# Nanobody swaps on a DUF1311 protein surface

The binder covers a largely helical, partly hydrophobic surface of a DUF1311 domain-containing protein from Comamonadaceae. Structures and outcomes alike are computed, not measured, with each effect judged by comparing predicted interfaces.

Target: MQRWVVMGLSLWLLAWGAAAQTRGDQAFTCQRAASKIDGLIEDWHAMVLEYQAEAKNPSVLQMWAEHRKGRLKTNFQKHCNRQWENHQAIFVCFSGSVTELGLALCRQVDTNPNDWQYKP

Starting nanobody: QVQLVESGGGLVQAGGSLRLSCAASESISSFFGIGWFRQAPGPEREFVATIARIGGTTYYRNSVKGRFTISRDNAKNTVYLQMNNMKPEDTAVYYCAAIRFDLRNGGEELTYWGQGTQVTVSS

The predicted pose of the binder on its target:
Amino acid sequence: MQRWVVMGLSLWLLAWGAAAQTRGDQAFTCQRAASKIDGLIEDWHAMVLEYQAEAKNPSVLQMWAEHRKGRLKTNFQKHCNRQWENHQAIFVCFSGSVTELGLALCRQVDTNPNDWQYKP
Amino acid sequence: QVQLVESGGGLVQAGGSLRLSCAASESISSFFGIGWFRQAPGPEREFVATIARIGGTTYYRNSVKGRFTISRDNAKNTVYLQMNNMKPEDTAVYYCAAIRFDLRNGGEELTYWGQGTQVTVSS
């Protein structure tokens, strides 16, 4: 009784617990993601300009514009909180990134059928 | 641990071609991205090309786009860089690099590097 019920509940709780743990860490994750984005956006923007395939990346262009005005960190944190339920995985990925290439590759973890876009 | 071994470097005349290979000790489908960097004498290490795990999206430095092609063979755990119409400014040590996020450590980005292979393009 106890083992098989716990095992079935544990599998559901592992999937739900990962989502709940992510939601429980929302404020921390969004603050950390905003810090990583703000610290790497100059390099990410330069990398986007270097890639012909990424030259049409309006999210990176917008974030760069806001960084130049000193507003990106605050605005990104608000964006992350606003879009948390739709795009949690990409924000978790951003919060763990160390390089601009790592940030760019985070797009592939977004499972939402509507691609993540940065809108202040 | 993860090992990346580059091969295929060498001397080539301007306008010539080389193909680099990067053999991985693990499945390359486990990396978020795998690709190539290069370091010439003097300048810092610079990005060349990468291929993403999901969808196989490729990214290239503008100065190599149209001349270089990155590809992968998952069955052989190998990533290739086909370098055509090579120029003296392509002379560098080429490094294979792979990126993984370690979810056990809060999703921290981890980068693995090969030992590098010399590519020299003579005029």

Numbering runs sequentially along each chain, not by an antibody scheme. At the start, binder F37, F47, T50 and I99 gather around target L101, binder F32 lies against target C93, L105, Q108 and V109, and binder E109 hydrogen-bonds to the target loop from G96 to T99. Every swap is made in the binder and compared with the working design, the best so far.

## 1. G33L and R53W

G33 in CDR1 grazes target L105, and R53 in CDR2 has a backbone hydrogen bond with target Q108. True or false: G33L with R53W strengthens predicted binding.

Result: False; predicted binding gets weaker, and no reliable pose emerges. The added bulk may crowd the target helix, but neither swap can be singled out.

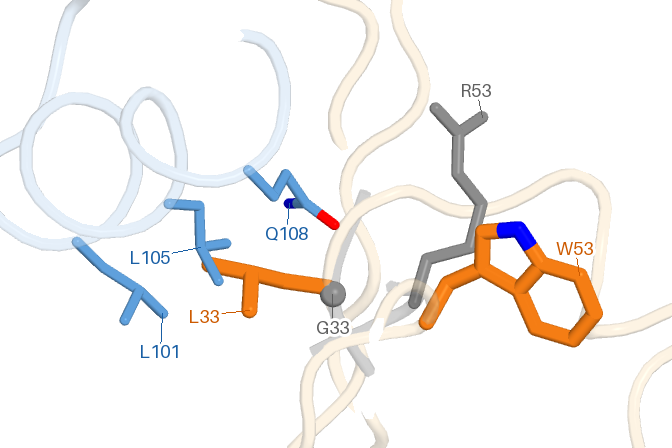
R53W and G33L, laid onto the earlier pose near target L101, L105 and Q108, with old side chains gray, new ones orange and target residues blue. The close-ups each come from a single predicted structure, whose polar contacts are dashed; the text follows the consensus of the predictions, so the two can differ.

## 2. T50Y and F101W

T50 in CDR2 rests on target L101, and F101 in CDR3 on target C93 and G102. Should T50Y with F101W be avoided?

Result: Yes, predicted binding drops. The binder's placement becomes uncertain, perhaps because one or both large rings exceed the available space.

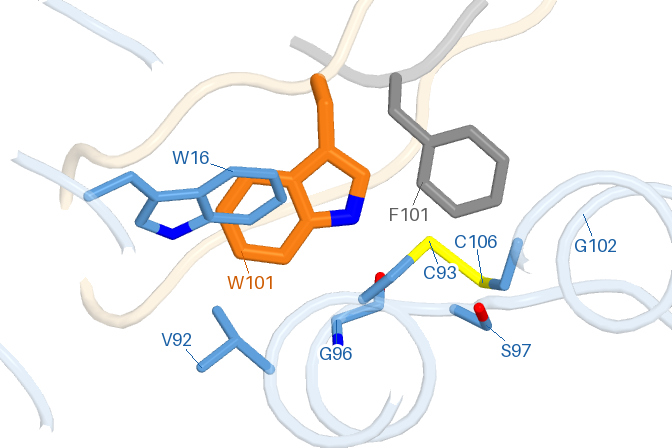
F101W among target W16, C93, G96, S97 and G102.

## 3. I99F and G107N

In CDR3, I99 leans on target L101 and G107 just reaches target G96. Does the I99F, G107N variant bind better or worse in the prediction?

Result: Worse; modelled binding drops. With no dependable pose, there are no contacts to explain the loss.

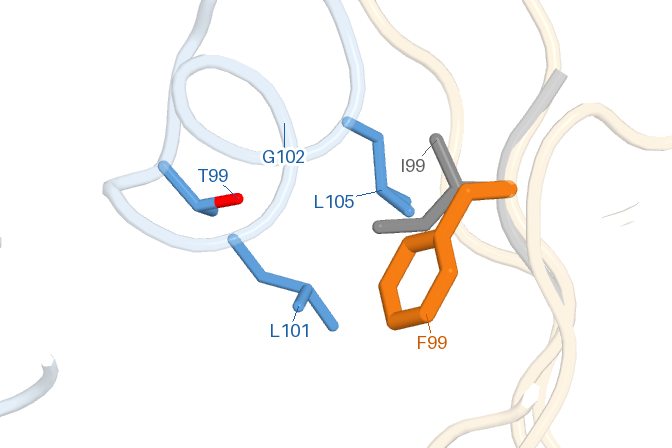
I99F, laid onto the earlier pose beside target T99, L101, G102 and L105.

## 4. L103V

L103 in CDR3 has no consistent target contact. Does L103V leave the target bound more firmly in the model?

Result: No, it is predicted to hold about as firmly, and leucine stays. The valine meets target W16, but this hydrophobic contact apparently adds little.

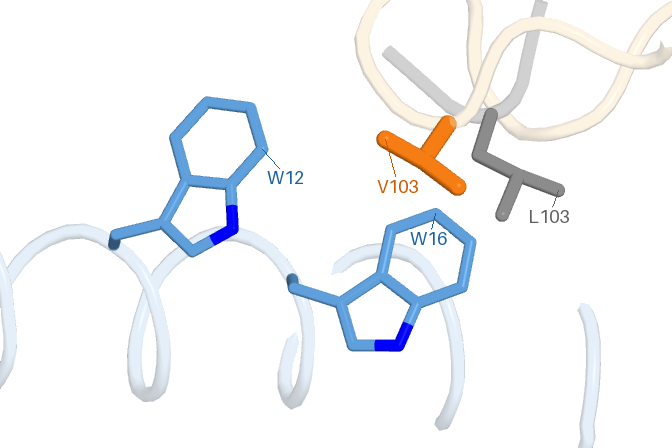
L103V near target W12 and W16.

## 5. E108D

E108 in CDR3 only brushes target G96. Is E108D bad news for predicted binding?

Result: No, neither good nor bad, so glutamate stays. The shorter acid forms a salt bridge with target R32, possibly gaining little because water competes for both charges.

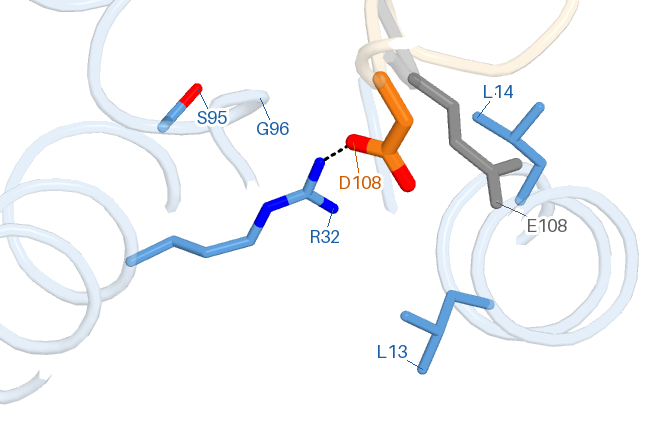
E108D near target R32, S95 and G96, with the old binder laid onto the new pose.

## 6. T57I and N105D

Neither T57 in CDR2 nor N105 in CDR3 touches the target consistently. True or false: T57I with N105D strengthens predicted binding.

Result: True, predicted binding improves, and both swaps enter the working design. I57 grazes target R107, D105 makes no lasting contact, and binder E108 now rests on target V98. These small changes do not clearly explain the gain or which swap supplies it.

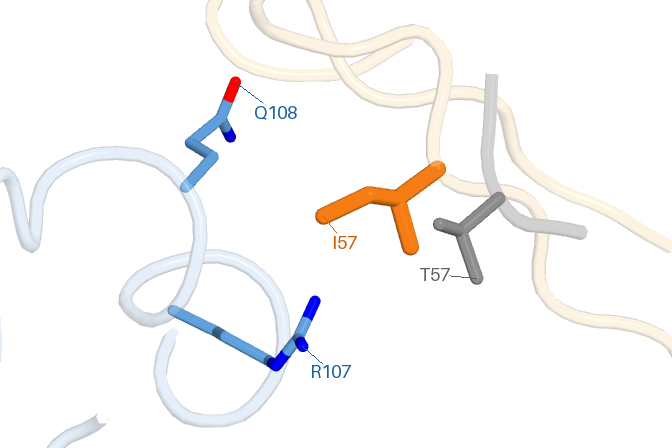
T57I beside target R107 and Q108.

## 7. G33A and A52S

G33 lightly touches target L105, and A52 in CDR2 skims target L105 and Q108. Should G33A with A52S be avoided?

Result: Yes, predicted binding drops sharply and no trustworthy pose remains. Both additions are tiny, suggesting little spare room at one or both positions. Both designs that replace G33 lose ground, though neither tests it alone.

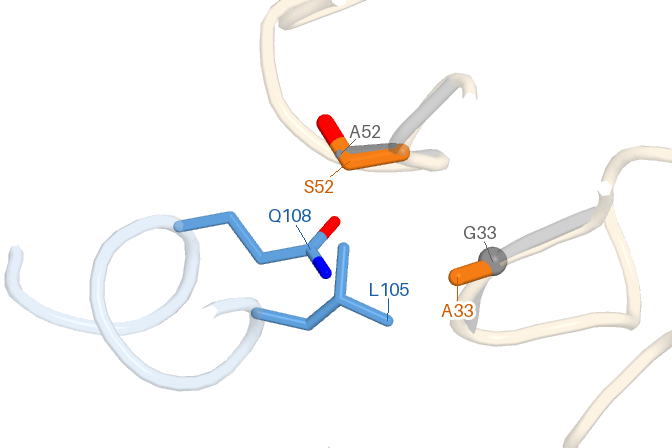
A52S and G33A, laid onto the earlier pose by target L105 and Q108.

## 8. G107A

G107 still makes only glancing contact with target G96. Does the G107A variant bind better or worse in the prediction?

Result: Better; modelled binding improves, and A107 joins the working design. Its methyl group sits against target W16 and V92, while binder F32 gains target W16 and binder I54 gains target W12. A small nonpolar group probably fills a gap and may steady the loop, which the asparagine of design 3 may be too large or polar to do.

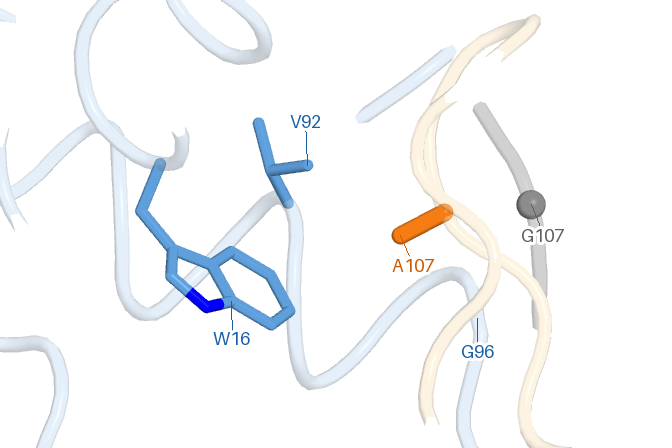
G107A near target W16, V92 and G96, with the old binder laid onto the new pose.

## 9. F101V

F101 now nestles against target W16, C93, G96 and S97. Does F101V leave the target bound more firmly in the model?

Result: No, the predicted hold is far weaker. Valine has no stable target contact. Binder L103 picks up target C93, but binder F32 loses target W12 and W16, and binder R53 loses target W12. The ring likely fills a space that valine cannot, supporting the packing around it.

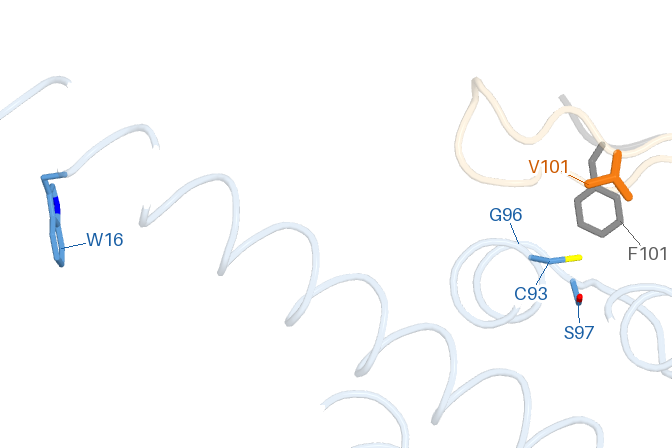
F101V with target W16, C93, G96 and S97.

## 10. S30W, T50S, R53K and L103I

S30 in CDR1 has no regular contact, and T50 rests on target L101. R53 lies on target W12 and keeps its backbone bond with target Q108, while L103 now covers target A15, W16 and A19. Are S30W, T50S, R53K and L103I together bad news for predicted binding?

Result: Yes, very bad news, and the pose is unresolved. Three swaps are conservative but alter side chains already packed against the target, so any of them, or the bulky tryptophan, could be responsible.

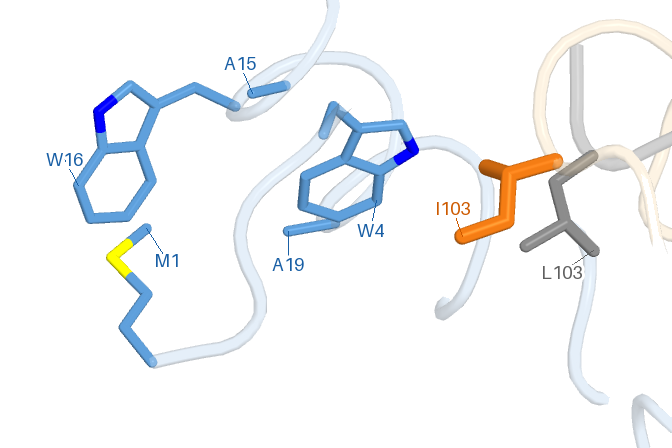
L103I near target A15, W16 and A19.

## 11. T50L, Y59I, F101Y and T111W

T50 touches target L101. Y59 in CDR2 lies on target Y51 and L105 and hydrogen-bonds to the backbone of target A104. F101 contacts target W16, C93, G96 and S97, while T111 in CDR3 has no steady partner. True or false: T50L, Y59I, F101Y and T111W together strengthen predicted binding.

Result: True, predicted binding improves greatly, and all four enter the working design. L50 and I59 both reach target L101 and L105, with I59 keeping target Y51 but giving up the hydrogen bond. W111 also covers target L101, which binder I99 releases. Y101 keeps the ring's contacts and adds hydrogen bonds to target S97 and the backbone of target G102.

Fuller burial of the target leucines and a well-placed hydroxyl are plausible reasons, though the credit cannot be divided.

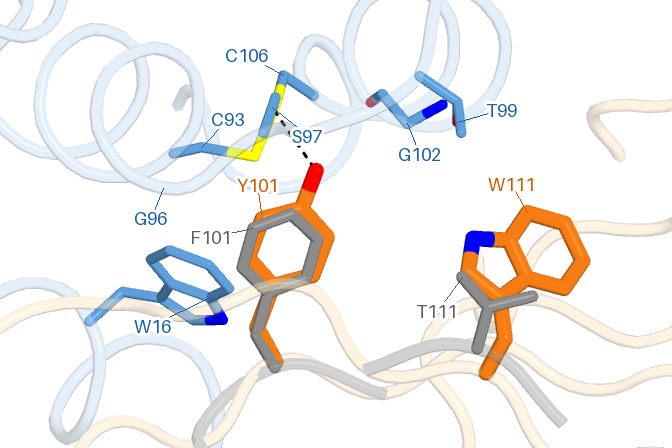
F101Y and T111W near target W16, C93, G96, S97, T99 and G102.

## 12. I57R and A107D

I57 now lies along target R107 and Q108, and A107 against target V92. Should I57R with A107D be avoided?

Result: Yes, predicted binding falls steeply and the pose shifts. R57 forms a salt bridge with target E54 but sits near the like charge of target R107. D107 merely skims target W12, R32 and G96. Binder E108 gains contacts, including a salt bridge with target K36, but binder F32 and R53 lose target W12, and binder L50 loses target L101. The new charge pairs seem a poor trade for nonpolar packing.

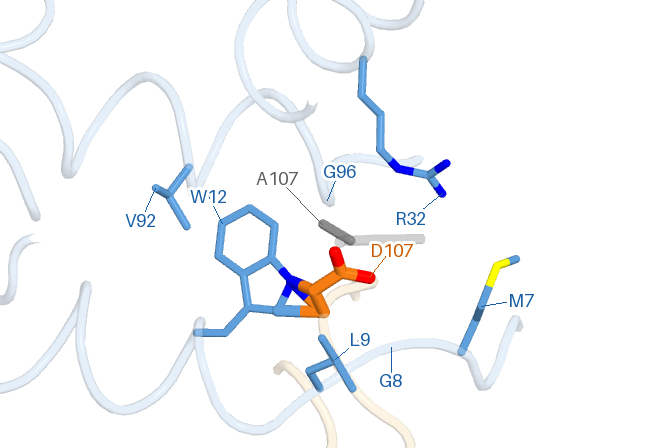
A107D near target W12, R32, V92 and G96.

## 13. A52T

A52 is in faint contact with target L105 and Q108. Does the A52T variant bind better or worse in the prediction?

Result: Much worse; modelled binding drops steeply. T52 presses on target Q108 and binder I99 reaches target L105, but binder F37 and L50 lose target L101, and binder I57 loses target R107. The larger side chain may act as a wedge, consistent with the loss in design 7, which has serine here.

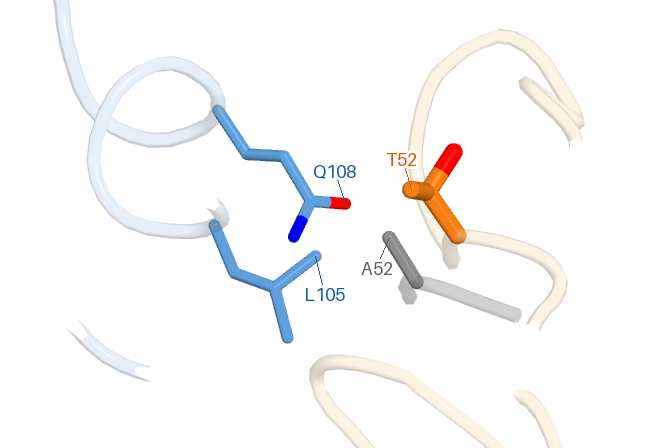
A52T beside target L105 and Q108.

## 14. I54A and W111F

I54 in CDR2 contacts target L9, W12 and Q108, with a backbone hydrogen bond to the last. W111 covers target L101. Does I54A with W111F leave the target bound more firmly in the model?

Result: No, the predicted hold is about the same, and the working design stands. A54 keeps only the backbone bond, and F111 rests on target T99 instead. Binder L50, I59 and Y101 lose target L101, L105 and G96, respectively. The contacts do not explain why this costs so little.

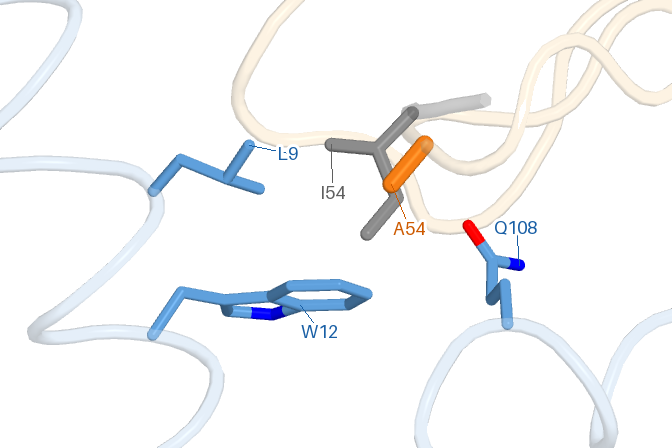
I54A near target L9, W12 and Q108.

## 15. Y101H and L103D

Y101 rests on target W16, C93, G96 and S97 and hydrogen-bonds to target S97 and G102. L103 covers target A15, W16 and A19. Is Y101H with L103D bad news for predicted binding?

Result: Yes, it is bad news. H101 hydrogen-bonds to target S97 and the backbone of target C93, and D103 moves to target V109, but both leave target W16. Binder F32 loses target W12 and W16, and binder R53 loses target W12. New polar contacts from binder G106 and E108 to target R32 and K36 apparently cannot replace the hydrophobic cover.

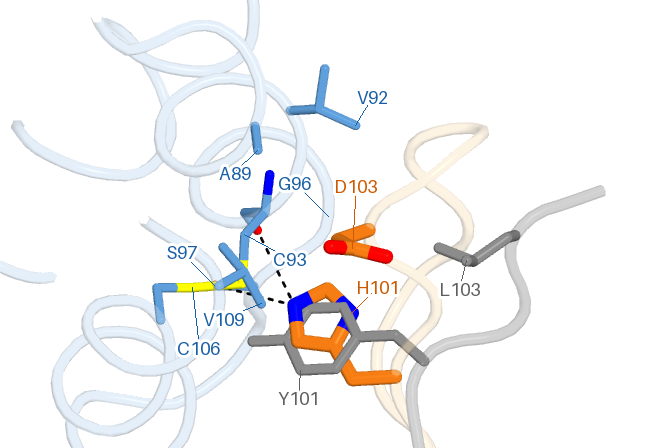
Y101H and L103D near target C93, G96, S97 and V109.

## The overall best

Design 11 is the best, with a confidently modelled interface and far better predicted binding than the start. It carries T50L, T57I, Y59I, F101Y, N105D, G107A and T111W.

Final nanobody: QVQLVESGGGLVQAGGSLRLSCAASESISSFFGIGWFRQAPGPEREFVALIARIGGITIYRNSVKGRFTISRDNAKNTVYLQMNNMKPEDTAVYYCAAIRYDLRDGAEELWYWGQGTQVTVSS

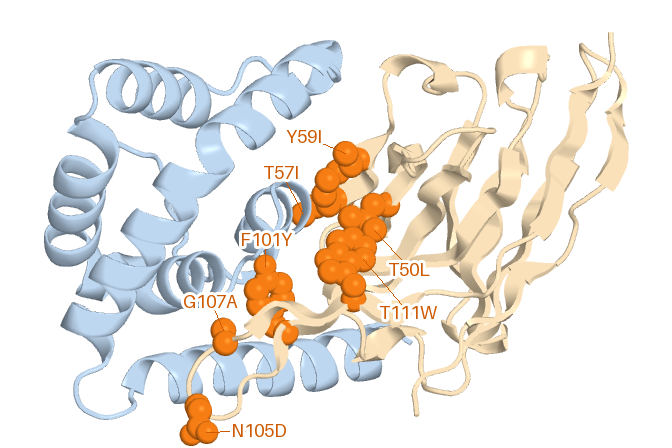
The final complex, with the target pale blue, the binder pale orange and the side chains that differ from the start as orange spheres.

## What does this target want?

The predictions favor hydrophobic cover over two target regions. Around target Y51, L101 and L105, binder F37, F47, L50, I59 and W111 supply it. Across target W12, W16, V92 and C93, the work falls to binder F32, R53, L103, a small nonpolar A107 and a six-membered aromatic ring at 101. In the best design that ring is tyrosine, which also hydrogen-bonds to the target.

Polar anchors complete the modelled interface. Binder E109 grips the target loop from G96 to T99, binder F32, R53 and I54 have backbone bonds with target Q108, and binder R61 pairs with target E50. Binder positions 54 and 111 tolerate smaller side chains when changed together.

The predictions argue against enlarging binder A52 or putting valine at binder 101. Less certainly, since these swaps come only in combinations, they disfavor replacing binder G33 or R53, placing tyrosine or serine at binder 50, and adding charge at binder 57, 103 or 107. No design that gains a salt bridge at the cost of hydrophobic packing is predicted to improve.